The binder covers a face of a PilZ domain-containing protein built from beta strands and their flanking loops. Exposed methionine, isoleucine and tryptophan side chains lie among polar and charged residues. The binder is a 121-residue nanobody, and both chains are numbered sequentially, without an antibody numbering scheme.

Target sequence: MHIGQDTQQRDDRRAHRKSVESTEPVINVITGLSMGHIGNMSRTGVMLIGATRPDSNAIYQIILPLPLKNGTTLNIEVGVQEQWHDQAASTDQYWVGYRIVAISDEDHARLQNWLELPE

Starting nanobody: QVQLVESGGGLVQAGGSLRLSCAASGYTLSNDPVGWFRQAPGKEREGVAAMIDGDSKKLYADSVKGRFTISRDKGKNTVYLQMDSLKPEDTATYYCAAYFLSDEDPAIRQWGQGTQVTVSS

Co-folded model of the target and the binder:
Amino acid sequence: MHIGQDTQQRDDRRAHRKSVESTEPVINVITGLSMGHIGNMSRTGVMLIGATRPDSNAIYQIILPLPLKNGTTLNIEVGVQEQWHDQAASTDQYWVGYRIVAISDEDHARLQNWLELPE
Amino acid sequence: QVQLVESGGGLVQAGGSLRLSCAASGYTLSNDPVGWFRQAPGKEREGVAAMIDGDSKKLYADSVKGRFTISRDKGKNTVYLQMDSLKPEDTATYYCAAYFLSDEDPAIRQWGQGTQVTVSS
């Protein structure tokens, strides 16, 4: 019996995804300012957590800091579009769902490899 | 299809306790961000408690700090909200939310249908 991985993570309707416990900032390429940190990540989307409320449906160019087990960070650059946002329990925190709408072939390959790494 | 089902609401006297449950099906929550929200009639839905960054960070609205505790049981694919020292102003419909990503809908926020909590004075 294959419990766990196959049962817990595989549904034909869902992308492979990875939770991120690091609080490294996600940087807006245009402004140079933090947009928060990664909550979770898949090959097609990212959830950010932070104080910045996005504009609905807005597109941002961002640098995503993907943590590695050796303590360093793999940075990828993506274009993302806001899908939803909520104000979380704290007074200054937003949770924001983004769809990846642009990524270089090189960074796409890096993201795919990163998603396959064990945590 | 992902579904979240809240349970455990009811009528309770002020000072009492309730434990809300949110069972997920069609999706394994694991370390995904989860939260509890509430909405009283005529008011906007407000965040009450959240778990982010796996289990490493729990957040609470100021009005519930020290009284409410969020937790999850990964083996049961269930999120809990323990509510102690309940007050009449805690009366509301409570909703759980999960935040995850899929290929078909790359940034999904999923709500349950809610469970009613009524605190009598």

All structures and outcomes here are computed, and none is measured. At the start, the binder's CDR1 loop reaches target Arg17 and Asn40, CDR2 rests on Ile49 and Trp95, and CDR3 spreads from Arg43 to Trp84 and Asp86. Each candidate is made from the best design so far and compared with it, and its swaps are dropped unless noted.

## Candidate 1: Arg109

Swapping arginine 109 to isoleucine in CDR3 ranks far lower. The arginine lies against target Trp84 and forms a salt bridge with Asp86, while the isoleucine version yields no reliable complex. A short, uncharged branch probably cannot replace those interactions.

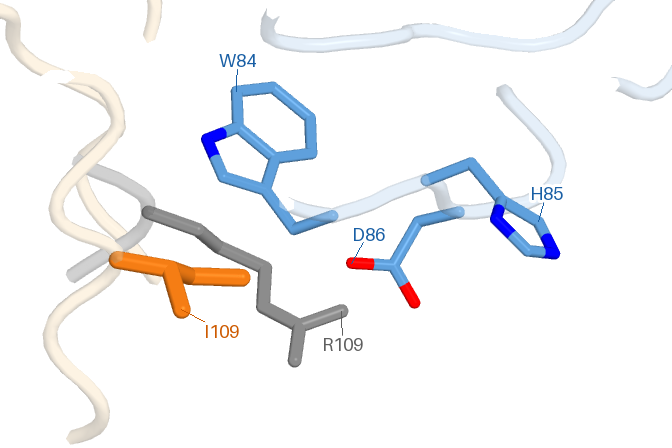
Arginine 109 to isoleucine near target Trp84 and Asp86, with the old side chain gray, the new one orange and target residues blue. Here and below, any dashes link polar atoms that lie close in one sampled model; the text goes by what most predictions agree on, which may be fewer bonds.

## Candidate 2: Pro106

Changing proline 106 to methionine in CDR3 leaves the ranking about level. Proline rests on target Thr44 and Arg99, whereas methionine only grazes Gln83 and Arg99. The binder shifts, and its Leu101 loses contact with target Asn40 and Met41.

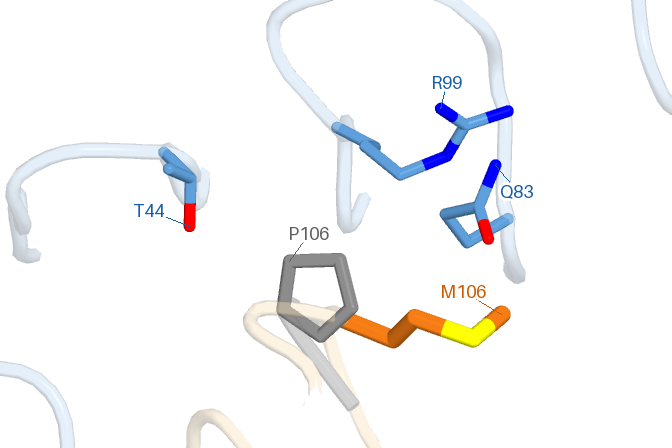
Proline 106 to methionine, with target Thr44, Gln83 and Arg99.

## Candidate 3: Pro106 and Arg109

Proline 106 to tryptophan with arginine 109 to alanine gives a poorer predicted binder. No dependable pose emerges. Losing the arginine could be enough, as in candidate 1, so the tryptophan cannot be judged separately.

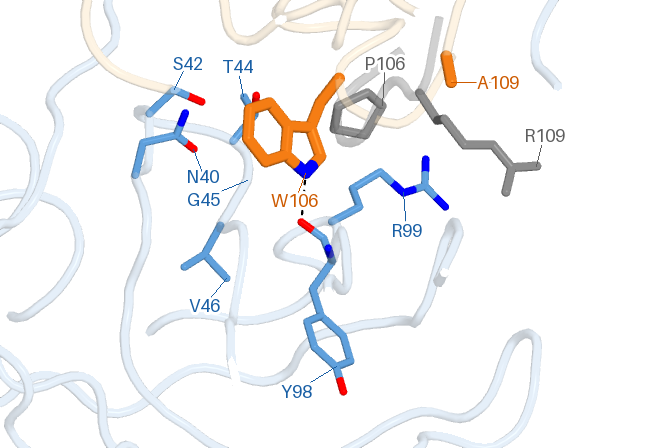
Proline 106 to tryptophan and arginine 109 to alanine, with target Thr44, Tyr98 and Arg99.

## Candidate 4: Pro106

With proline 106 to aspartate, the score is essentially unchanged. Aspartate makes a salt bridge to target Arg99 but gives up Thr44, and binder Ala107 loses contact with target Gln83 and Tyr98. Gain and loss may cancel.

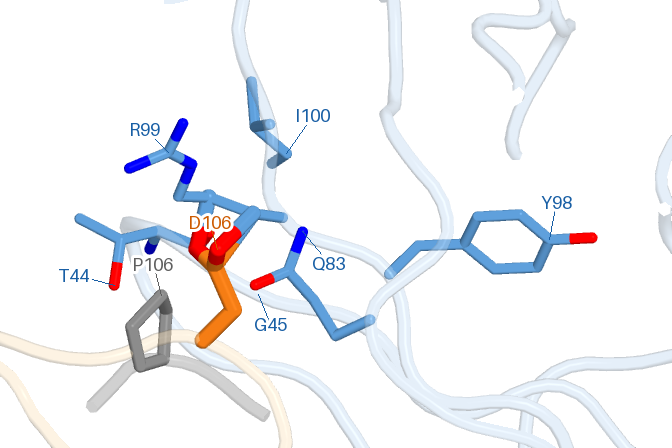
Proline 106 to aspartate, with target Thr44, Gln83 and Arg99.

## Candidate 5: Ser102 and Arg109

Serine 102 to tyrosine plus arginine 109 to isoleucine is far inferior by the score. The serine only brushes target Ala15 and Thr44, and the new complex cannot be placed confidently. Isoleucine alone does similar damage, so little is learned about tyrosine.

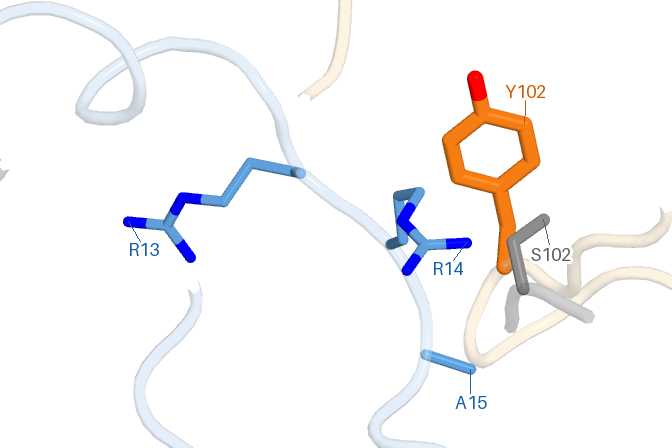
Serine 102 to tyrosine, near target Arg13, Arg14 and Ala15.

## Candidate 6: Leu29

Leucine 29 to phenylalanine in CDR1 ranks far higher and is carried forward. Neither side chain touches the target consistently. Nearby, binder Asn31 and the Asp32 backbone gain hydrogen bonds to target Glu21 and Ser19, and binder Pro33 settles on target Gly39, though Tyr27 of the binder loses its bond to target Arg17. The ring may help indirectly by shaping the loop.

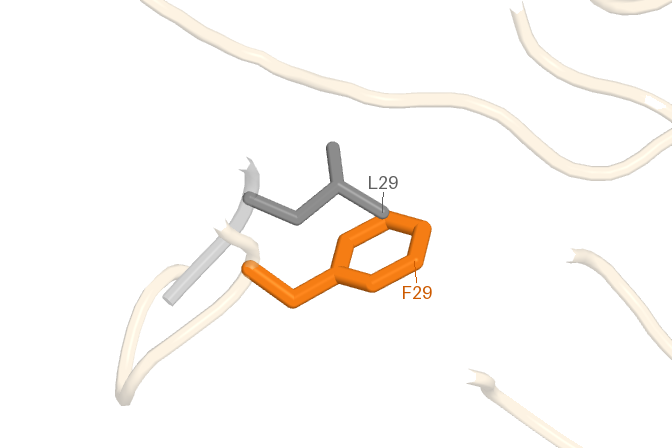
Leucine 29 to phenylalanine, with no target residue close enough to draw.

## Candidate 7: Gly54

Glycine 54 to aspartate in CDR2 makes a poorer predicted binder. Glycine skims target Glu21, while aspartate finds no stable partner, and CDR1 loses hydrogen bonds to target Arg17, Ser19 and Glu21. Repulsion from Glu21 or reduced backbone freedom could be responsible.

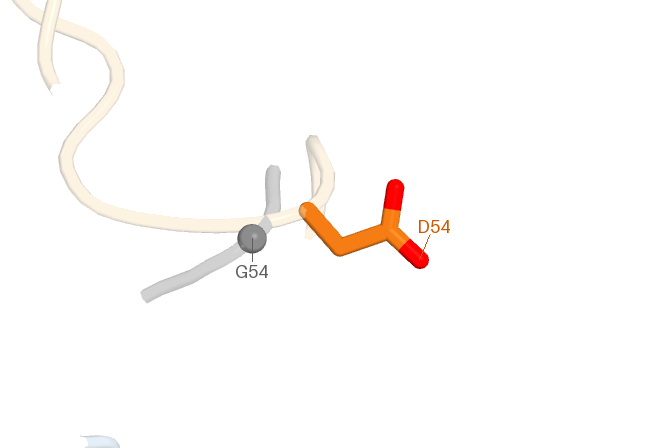
Glycine 54 to aspartate, with the old binder laid onto the new pose and no target residue near enough to draw.

## Candidate 8: Gly35

The swap of glycine 35 to methionine in CDR1 ranks lower. Glycine hardly reaches target Trp95, and methionine presses against both Trp95 and Ala88. However, binder Phe37 and Leu59 lose their contacts with target Ala88 and Gln93, suggesting that the added bulk displaces existing packing.

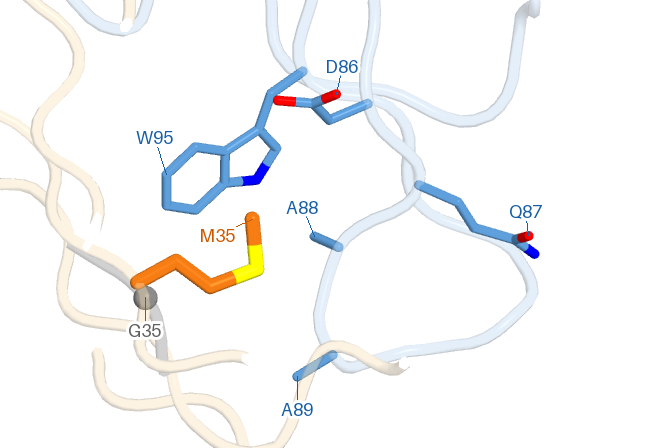
Glycine 35 to methionine, with target Ala88 and Trp95.

## Candidate 9: Ala107

Alanine 107 to tryptophan in CDR3 is inferior by the score. Alanine sits against target Gln83 and Gly97, with its backbone hydrogen-bonded to Trp84. Tryptophan touches Gln83, Tyr98 and Arg99, but that bond disappears and the binder shifts. The ring seems too large for this close approach.

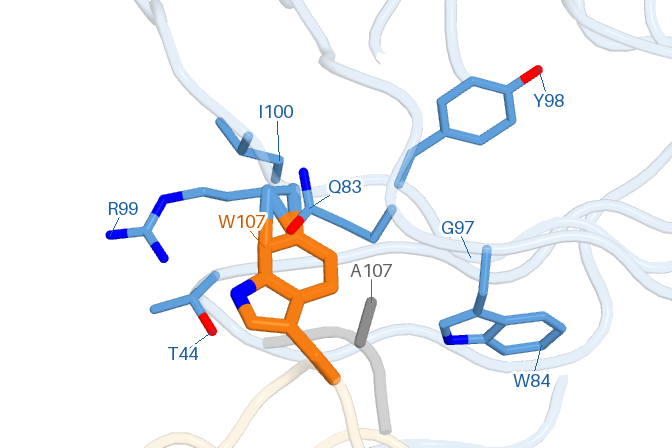
Alanine 107 to tryptophan, with target Gln83, Trp84, Tyr98 and Arg99.

## Candidate 10: Ala107

Alanine 107 to valine ranks lower. Valine contacts target Gly45, Trp84, Gly97 and Tyr98, yet it too forfeits the backbone bond to Trp84, and CDR1 loses hydrogen bonds. Even a small branch apparently keeps the backbone from seating properly.

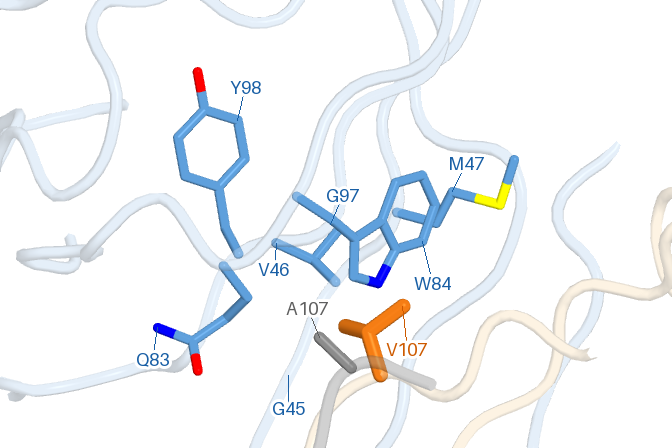
Alanine 107 to valine, with target Gly45, Trp84, Gly97 and Tyr98.

## Candidate 11: Leu101

Leucine 101 to histidine in CDR3 produces a far better predicted binder and is kept. Leucine lies across target Asn40, Met41, Ser42, Gly45 and Val46. Histidine retains most of this packing, reaches Arg17, hydrogen-bonds to Asn40 and Ser42, and adds a backbone bond with Ala15. Its ring probably suits the site because it both fills the space and satisfies polar groups that leucine cannot.

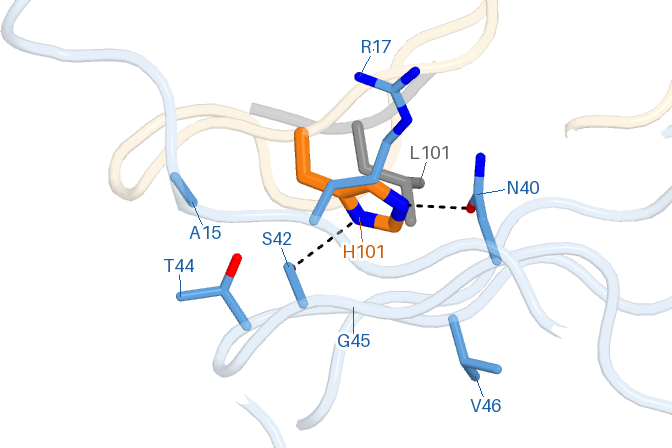
Leucine 101 to histidine, with target Ala15, Arg17, Asn40 and Ser42.

## Candidate 12: Pro33

Proline 33 to tyrosine in CDR1 ranks far lower. Both residues contact target Gly39, Met47, Ile49 and Trp95, but with tyrosine, binder Tyr27 and Thr28 lose target Arg17, and binder Asn31 loses target Glu21. Proline's compact, rigid ring may hold the loop in register.

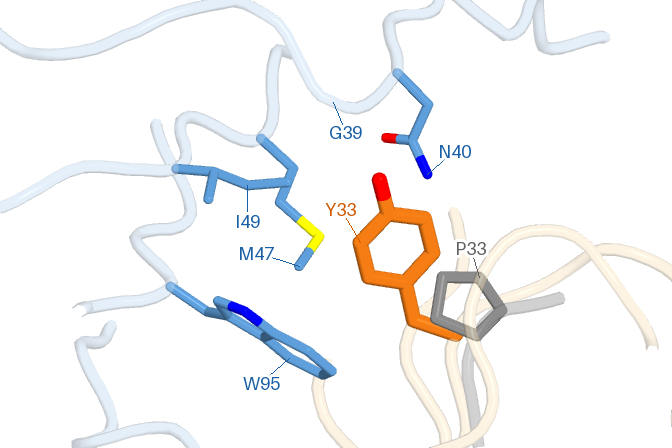
Proline 33 to tyrosine near target Met47, Ile49 and Trp95, with the old binder laid onto the new pose.

## Candidate 13: Asp53

Aspartate 53 to glycine in CDR2 is far inferior by the score. Aspartate rests on target Thr23 and hydrogen-bonds to His37, whereas glycine merely brushes Val20 and Glu21. The CDR1 contacts also rearrange, so the aspartate probably anchors this edge of the interface.

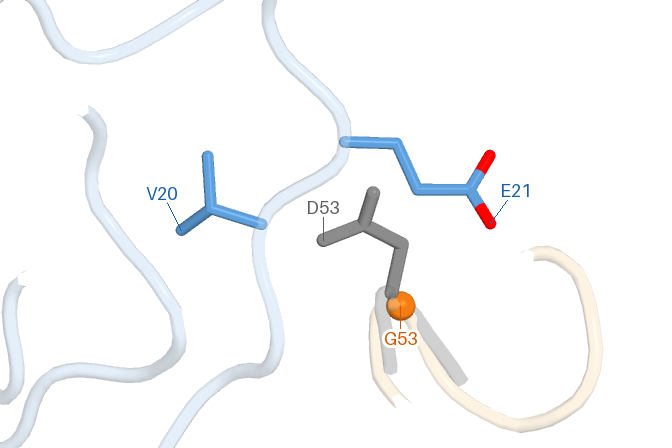
Aspartate 53 to glycine near target Val20 and Glu21, with the old binder laid onto the new pose.

## Candidate 14: Gly26 and Asp32

Together, glycine 26 to proline and aspartate 32 to tyrosine in CDR1 give a far poorer predicted binder. The glycine backbone bonds to target Arg14, while the aspartate pairs with Arg17 and hydrogen-bonds to Ser19 and Asn40. The new pose is too uncertain to interpret, and either swap could be responsible.

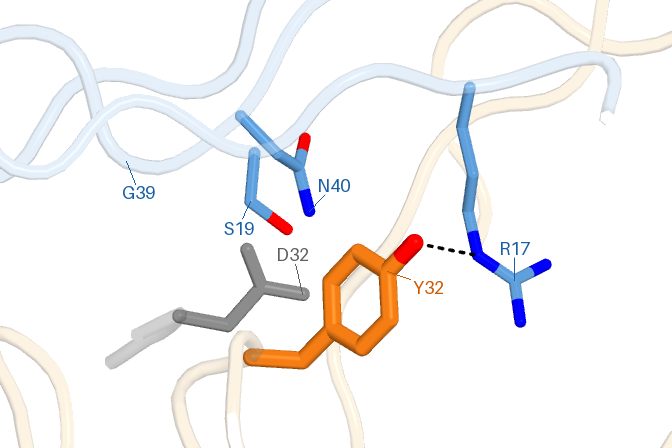
Aspartate 32 to tyrosine, with target Arg17, Ser19 and Asn40.

## Candidate 15: Ala50 and Leu59

Alanine 50 to valine with leucine 59 to valine, both in CDR2, ranks far lower. Position 50 stays on target Trp95, while position 59 moves from Gln93 to Ile49. The binder shifts and CDR1 loses contacts with target Arg17 and Glu21, but the two swaps' effects cannot be separated.

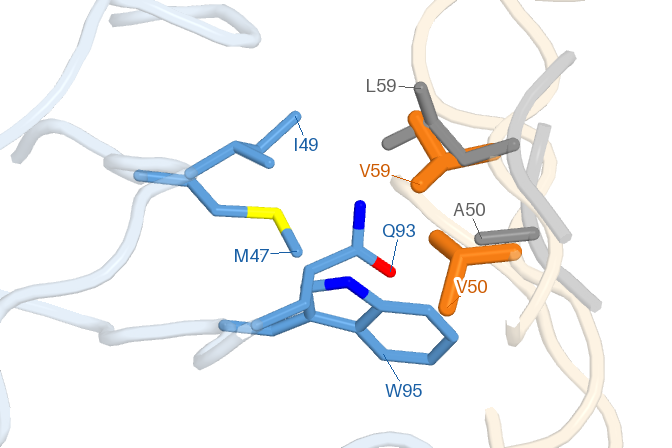
Alanine 50 and leucine 59 to valine near target Ile49, Gln93 and Trp95, with the old binder laid onto the new pose.

## Candidate 16: Asp32

Aspartate 32 to leucine is a far poorer predicted binder. The salt bridge to target Arg17 and the hydrogen bonds to Ser19 and Asn40 vanish, leucine makes no lasting contact, and the binder moves. Despite its similar shape, leucine lacks the carboxylate this polar cluster seems to need.

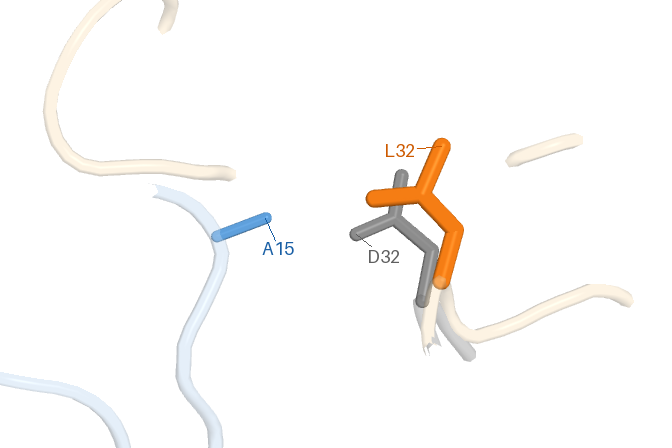
Aspartate 32 to leucine near target Ala15, with the old binder laid onto the new pose.

## Candidate 17: Arg109

By the score, arginine 109 to lysine is far inferior. Lysine keeps both the contact with target Trp84 and the salt bridge to Asp86, so local contacts do not explain the drop. Farther off, binder Phe100 and His101 lose contacts with target Arg14, Ala15 and Arg17. Arginine's flat guanidinium group may position CDR3 in a way that charge alone cannot.

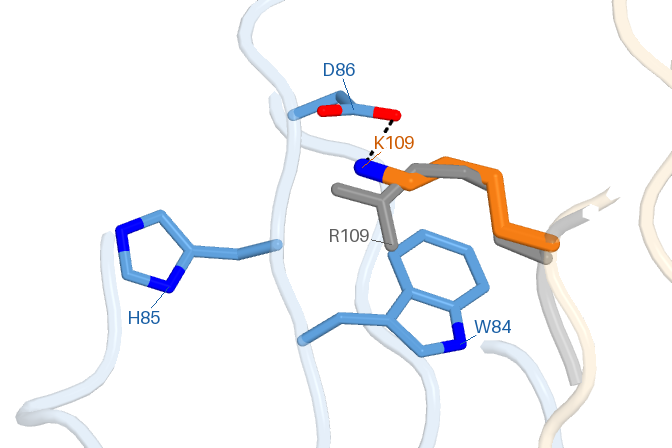
Arginine 109 to lysine, with target Trp84, His85 and Asp86.

## Candidate 18: Glu104 and Pro106

Glutamate 104 to aspartate with proline 106 to glycine in CDR3 ranks higher, and both are retained. Position 104 trades a glancing contact with target Arg13 for one with Arg99, and glycine only skims Thr44 and Arg99, where proline packs. Binder Ala107 gains a backbone-to-backbone bond with target Tyr98, and binder His101 packs against target Asn40. The loop may settle more easily, though neither swap can be credited alone.

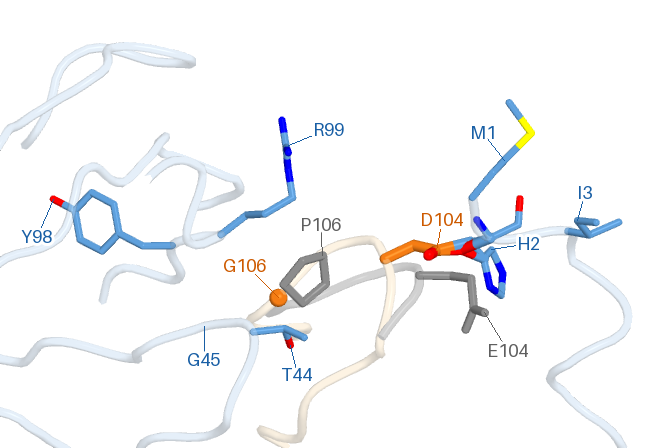
Glutamate 104 to aspartate and proline 106 to glycine, with target Thr44, Tyr98 and Arg99.

## Candidate 19: Asp32 and Pro33

Aspartate 32 to glutamate with proline 33 to alanine ranks lower. Glutamate keeps the salt bridge to target Arg17 but loses the bonds to Ser19 and Asn40. Alanine still touches target Met47 and Trp95 but no longer Gly39 or Ile49. Either loss could matter.

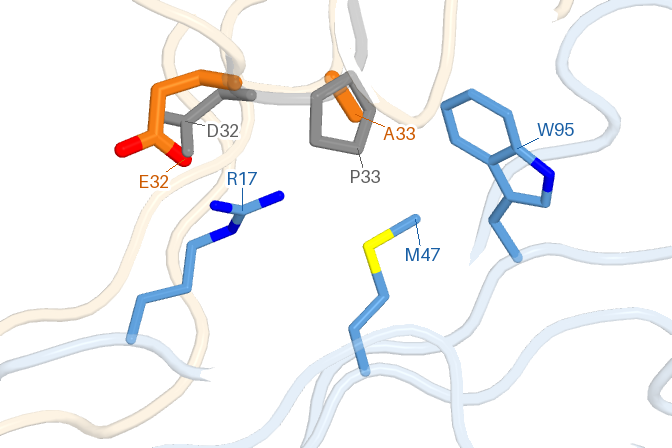
Aspartate 32 to glutamate and proline 33 to alanine near target Arg17, Met47 and Trp95, with the old binder laid onto the new pose.

## What the target wants

The best design overall is candidate 18, which carries Phe29, His101, Asp104 and Gly106. It ranks far higher than the start, and its interface is predicted with confidence.

Final nanobody: QVQLVESGGGLVQAGGSLRLSCAASGYTFSNDPVGWFRQAPGKEREGVAAMIDGDSKKLYADSVKGRFTISRDKGKNTVYLQMDSLKPEDTATYYCAAYFHSDDDGAIRQWGQGTQVTVSS

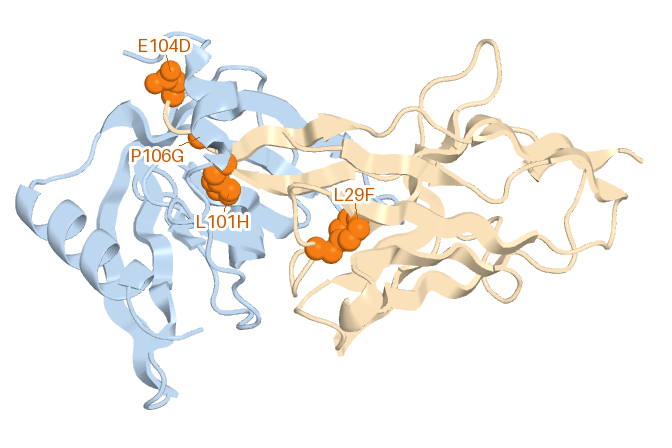
The final complex, with the target pale blue, the binder pale orange and side chains that differ from the start as orange spheres.

The predictions favor precisely fitted polar side chains at the binder's anchors: aspartate at 32 for target Arg17, Ser19 and Asn40, aspartate at 53 for His37, histidine at 101 for Asn40 and Ser42, and arginine at 109 for Trp84 and Asp86. Binder Pro33, Ala50, Ile52 and Tyr99 cover the hydrophobic patch of target Met47, Ile49 and Trp95, although the last two binder residues are untested.

The predictions also favor glycine at binder positions 35 and 54, and alanine at 107, where the backbone bonds to target Trp84 and Tyr98. Phenylalanine at 29 appears to help without touching the target. Position 106 is more tolerant, and its glycine is supported only together with Asp104. The changes to avoid are added bulk at 33, 35 or 107, an acid at 54, removal of the aspartate at 32 or 53, and replacement of Arg109, even by lysine.